Substitutions in a minibinder against a PadR family regulator

The target was a PadR family transcriptional regulator from Syntrophoarchaeum.

Target sequence: MRMPSGFFKFHTLRLLNERPMYGYEIIREIERKTEKKPSQGSIYPILHELEEKGFVEATWHVVEKGPSRKYYHITDKGREEFERAKQKLTEVFNALFD

Starting binder: MSEFTEEEVQKLKNDILHGALVTGHLILMKLFDNGLLEKPTRRKRQKFYRLFRELIDENEGNGQDVSEVRDYLEYVMAVDAQ

Predicted complex (target, then binder):
Amino acid sequence: MRMPSGFFKFHTLRLLNERPMYGYEIIREIERKTEKKPSQGSIYPILHELEEKGFVEATWHVVEKGPSRKYYHITDKGREEFERAKQKLTEVFNALFD
Amino acid sequence: MSEFTEEEVQKLKNDILHGALVTGHLILMKLFDNGLLEKPTRRKRQKFYRLFRELIDENEGNGQDVSEVRDYLEYVMAVDAQ
């Protein structure tokens, strides 16, 4: 079953709420924690959309060895939306644990 | 001029919310499959599906494309009905 794109959007914000990450780390961590691997063709457009709409921001990290890489940070706007989604999840979850 | 409207931002917010609910469903199934949680009763499972569908319907009524998440919900409900 293919995951809806919102699944990867939510998990991108969840991970960045924990700490900043490079794009390749986000892919690896989503797969590790959910067992669902986003393709590069899906995750990088998601990061682009989140950045354009102000939910994340990126800086370029210059490294001594290898190419510069985008390093993503959640913004206050992104954190607020993650908390809103988490709150809704909690409300719906109560239907299964009451 | 900005290329993003309030509607496009709201669509992204709704996508994230749908993703949270998909995640919740997957977590419950994993906990159940691993024996860490009793299988929720049929009534509780049906309530979860109803609340999820109500959110999807609201977003569709607001003009959003919900086809991906609706397909997901209908698939998991069909599997549960077997």

All structures and binding outcomes here were predicted by computation, and none was measured.

Design 1 made two substitutions in the starting binder, the initial reference: L21H in helix 1 and F48Y in helix 2. L21 had touched target L89 and V92, and F48 had touched target V92 and L96. Predicted binding was far weaker, and no reliable complex emerged. Polar groups probably suited this hydrophobic patch poorly, though the two effects could not be separated.

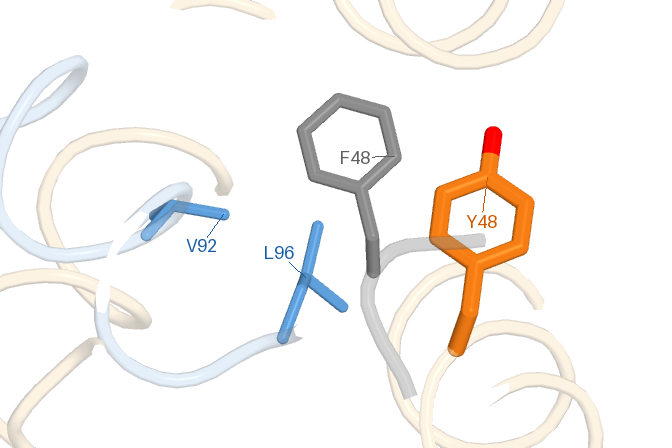
F48Y beside target V92 and L96, with the old side chain gray, the new one orange and target residues blue. Only one of the repeated predictions is pictured each time, with dashes for its possible hydrogen bonds; the discussion ignores those that don't recur across predictions.

Design 2 tried G19Y in helix 1, where the glycine had grazed target G6, F7 and F10. It ranked far lower, with no dependable binding arrangement. Glycine likely let the two helices approach too closely for a ring to fit between them.

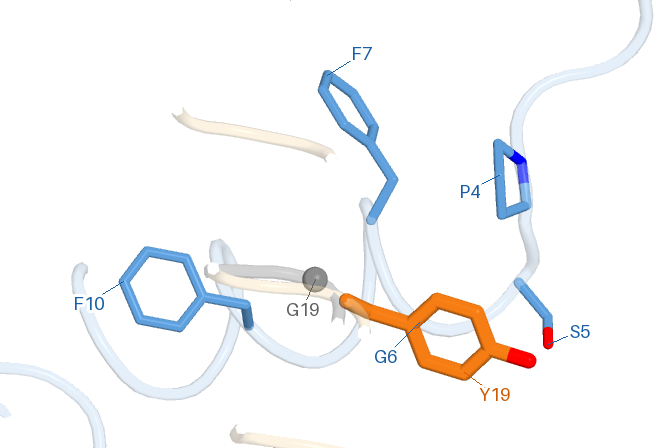
G19Y with target G6, F7 and F10.

Design 3 made L21N alone, replacing the leucine that lay against target L89 and V92. Predicted affinity was much lower, and the binder could not be placed with confidence. Asparagine, like the earlier histidine, is polar, suggesting that this position needed a hydrophobic side chain.

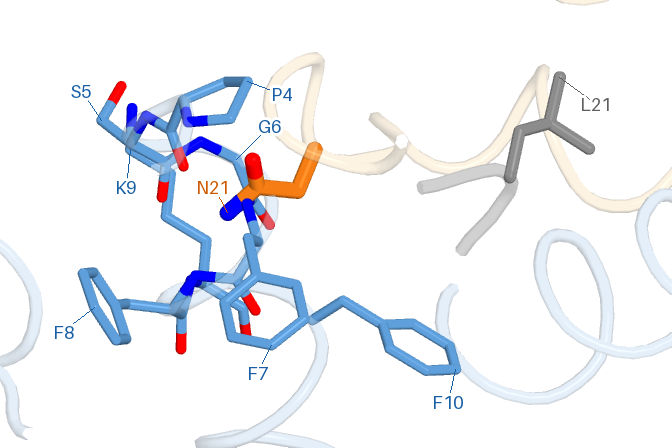
L21N overlaid on the reference pose, with target residues P4 through F10.

Design 4 introduced L17Q in helix 1, where leucine had rested on target A85 and K88. Predicted binding was essentially unchanged, and the substitution was not kept. Glutamine retained only the A85 contact, while other contacts shifted. Its methylene groups may have partly stood in for leucine.

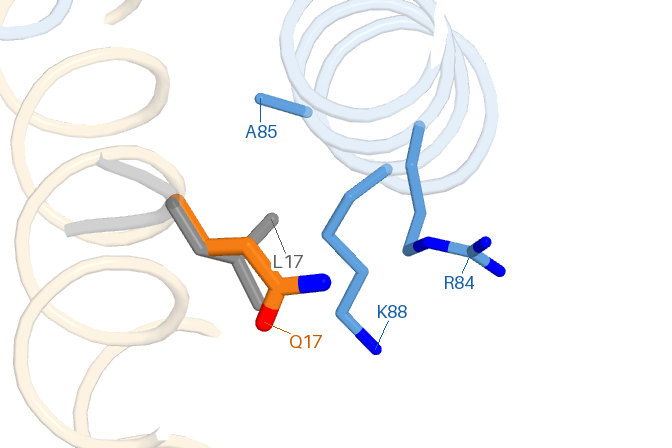
L17Q near target R84, A85 and K88.

Design 5 placed G19M at the glycine beside target G6, F7 and F10. This was predicted to diminish binding sharply, and it gave no trustworthy complex. A flexible side chain fared as poorly as tyrosine, which again pointed to a lack of room.

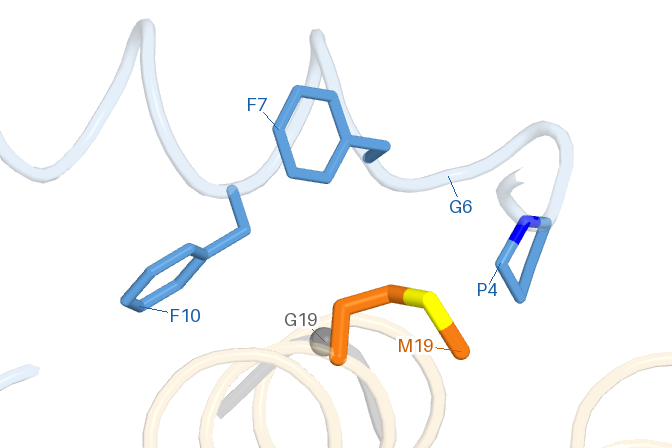
G19M with target P4, G6, F7 and F10.

Design 6 carried V22Y in helix 1, where valine had touched target F7. It ranked lower, so the starting binder remained the reference. Tyrosine met target P4 instead, perhaps because its ring was too large to settle against F7.

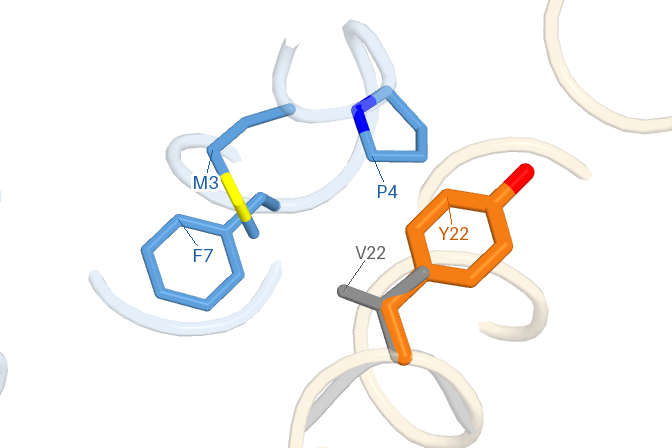
V22Y among target M3, P4 and F7.

Design 7 made V9E in helix 1, at a valine that had leaned on target F55. Predicted affinity was higher, and this became the reference. E9 formed a salt bridge with target K77, and binder E8 gained one with target K53, although binder F4 lost target E52 and K53. Pairing acids with these lysines probably outweighed the lost packing.

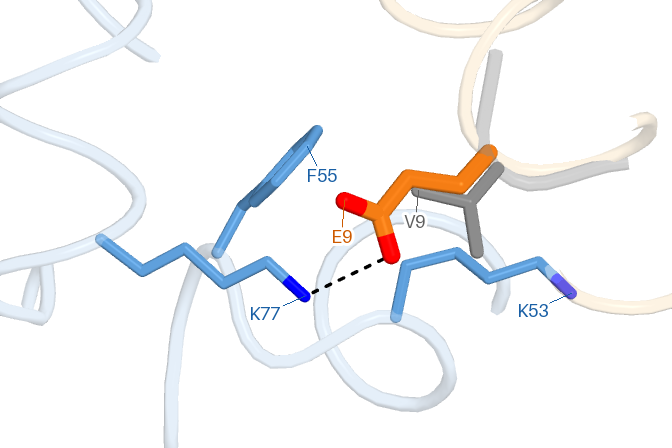
V9E with target K53, F55 and K77.

Design 8 added V22I and L51E. V22 had contacted target F7, while L51 in helix 2 had only brushed target V92 and A95. The pair was expected to enhance affinity, and both joined V9E in the reference. I22 kept target F7 and also reached P4, whereas E51 made no persistent contact. The extra carbon of isoleucine offered a plausible explanation, but neither substitution was tested alone.

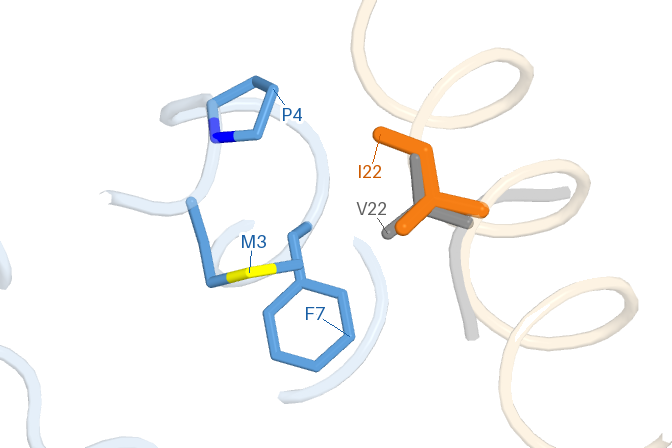
V22I beside target M3, P4 and F7.

Design 9 combined E9D and A20L in helix 1. E9 had paired with target K77, and A20 had sat against target F10 and A85. Predicted binding was weaker, and both were dropped. D9 kept the salt bridge, and L20 added target L89 to the alanine's contacts, so the contacts did not explain the decline. Crowding by leucine or the shorter reach of aspartate may have contributed.

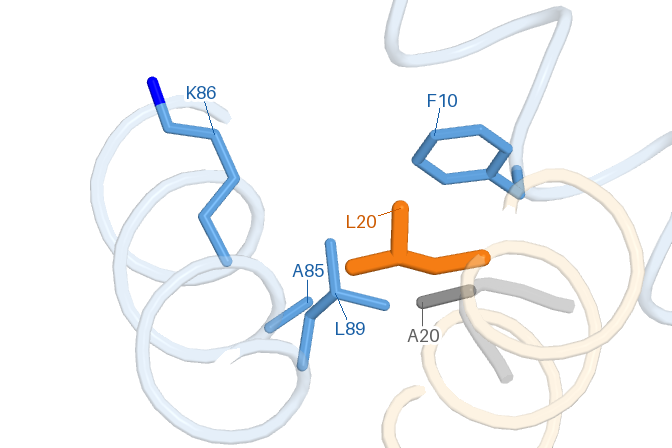
A20L with target F10, A85 and L89.

Design 10 tested K44Q in helix 2, where lysine had lightly touched target A95, L96 and D98. It ranked far lower. Glutamine hydrogen bonded to the backbone of target L96 and touched F97, but binder L28 and L37 lost their respective contacts with those residues. Removing a positive charge near acidic target D98 may have cost more than the new contacts supplied.

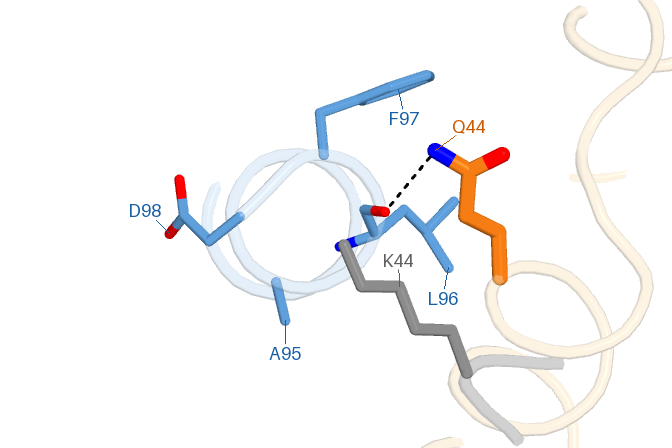
K44Q near target A95, L96, F97 and D98.

Design 11 paired D15L with T23S in helix 1. D15 had formed a salt bridge with target K9, and T23 had touched target F10, H11 and L89, with a hydrogen bond to H11. Together they were expected to reduce affinity. L15 still touched target K9 but could not pair with its charge. S23 kept the hydrogen bond and exchanged target L89 for F7. Either the lost charge or the lost threonine methyl could have been responsible.

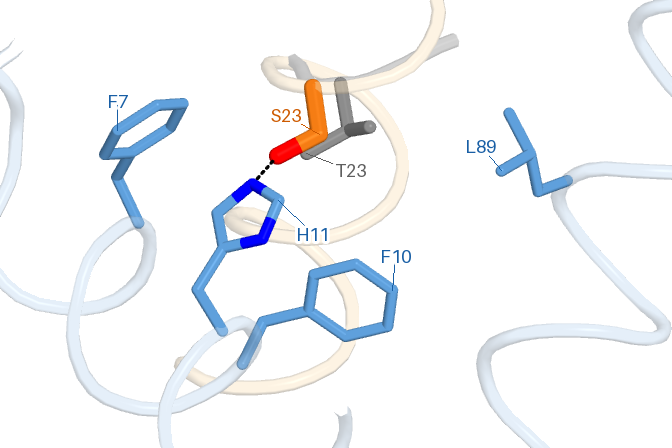
T23S with target F7, F10, H11 and L89.

Design 12 made E8G in helix 1, removing the salt bridge partner of target K53. It ranked about the same, and the reference kept E8. Glycine hardly reached the lysine, suggesting that this bridge contributed little and that the gain from V9E owed more to target K77.

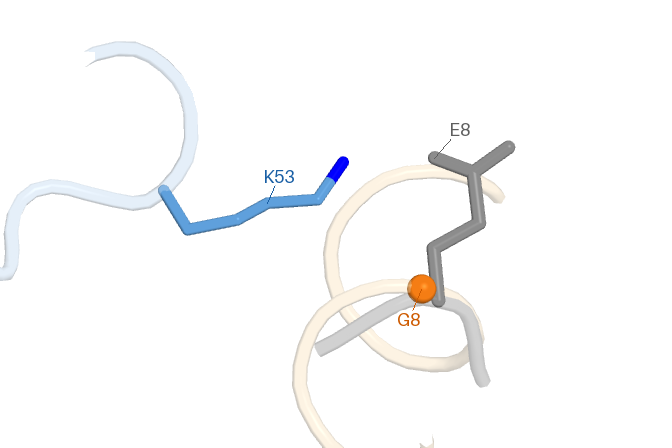
E8G beside target K53.

Design 13 introduced K44V at the lysine bordering target A95, L96 and D98. Predicted affinity was lower. Valine lay against target L96 and F97, while binder L28 lost target F93 and L96. As with glutamine, closer contact did not help, consistent with a role for the charge or with disturbed packing nearby.

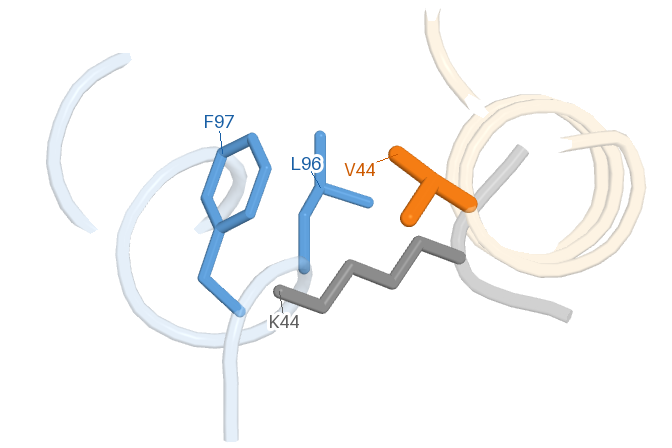
K44V with target L96 and F97, the earlier binder overlaid on the new pose.

Design 14 combined I16K in helix 1 with Y72F in helix 3. I16 had nestled among target K9, F10, L13 and F55, and Y72 had touched target M1 and P4. Predicted binding was much weaker, with no credible bound structure. Burying a lysine in a largely hydrophobic pocket beside another lysine seemed the likelier cause, though Y72F could not be excluded.

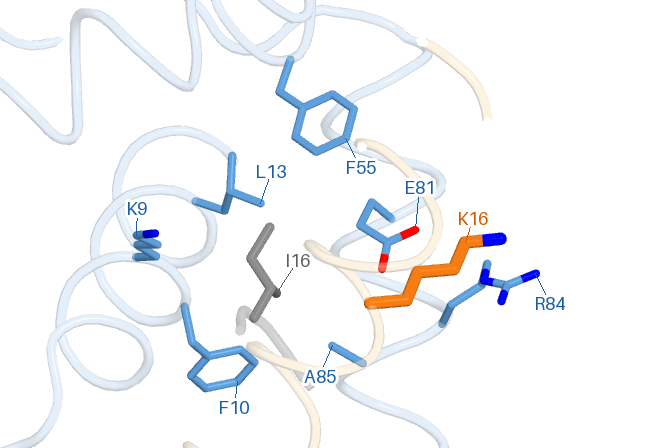
I16K overlaid on the reference pose, with target K9, F10, L13 and F55.

Design 15 carried K13L in helix 1 and Y75F in helix 3. K13 had contacted target F55 and E81, and Y75 had contacted target M1. The design ranked far lower. Both new residues kept the same partners, so the contacts left this unexplained. Loss of the charge near target E81, or of the tyrosine hydroxyl, might have mattered.

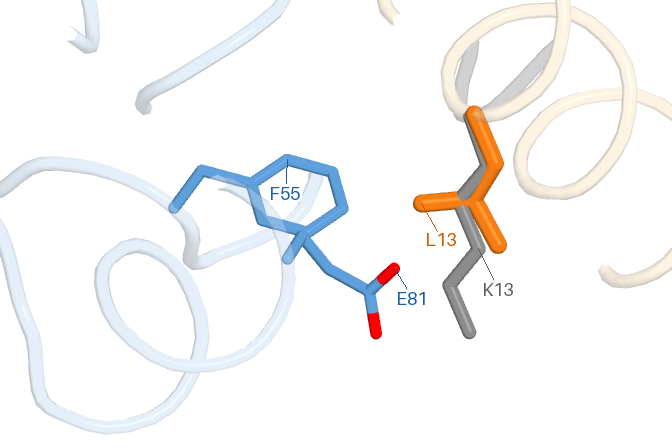
K13L beside target F55 and E81.

Design 16 made P40F in the loop between helices 1 and 2, where proline had touched target L96. The substitution was predicted to boost binding relative to design 8, still the reference, and was kept. F40 lay against both target L96 and F97. Among other shifts, binder I27 replaced L28 against target F93. The aromatic ring probably covered this hydrophobic end of the target more fully.

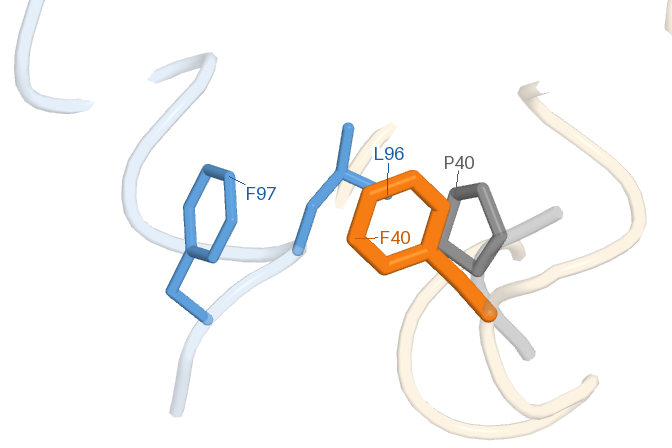
P40F with target L96 and F97, the earlier binder overlaid on the new pose.

Design 16 was the best overall, carrying V9E, V22I, P40F and L51E. It ranked far higher than the starting binder, and its interface was predicted with confidence.

Final binder: MSEFTEEEEQKLKNDILHGALITGHLILMKLFDNGLLEKFTRRKRQKFYREFRELIDENEGNGQDVSEVRDYLEYVMAVDAQ

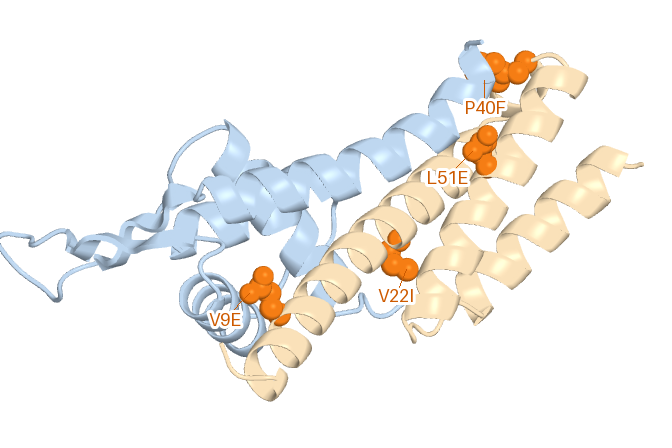
The whole final complex, with the target pale blue, the binder pale orange and side chains that differ from the start as orange spheres.

Overall, the predictions favored a hydrophobic interface edged with complementary charges. On binder helix 1, L12, I16 and A20 covered the surface around target F10, L13 and F55, I22 spanned target P4 and F7, and the T23 hydroxyl bonded to target H11. Aromatic binder residues F40, F48 and F52 covered target V92, F93, L96 and F97. Acids at binder positions 9, 15 and 58 paired with target K77, K9 and K88, while binder K30 and K47 paired with target E35 and D98, although several of these positions were never varied. Binder positions 8 and 17 tolerated the substitutions tried.

The predictions also favored keeping glycine at binder position 19, leucine at 21 and lysine at 44. They disfavored bulk at 19, a polar residue at 21, tyrosine at 22 and neutral residues at 44. Less certainly, because the substitutions came in pairs, they argued against burying a charge at 16, enlarging A20, or removing the charges at 13 and 15.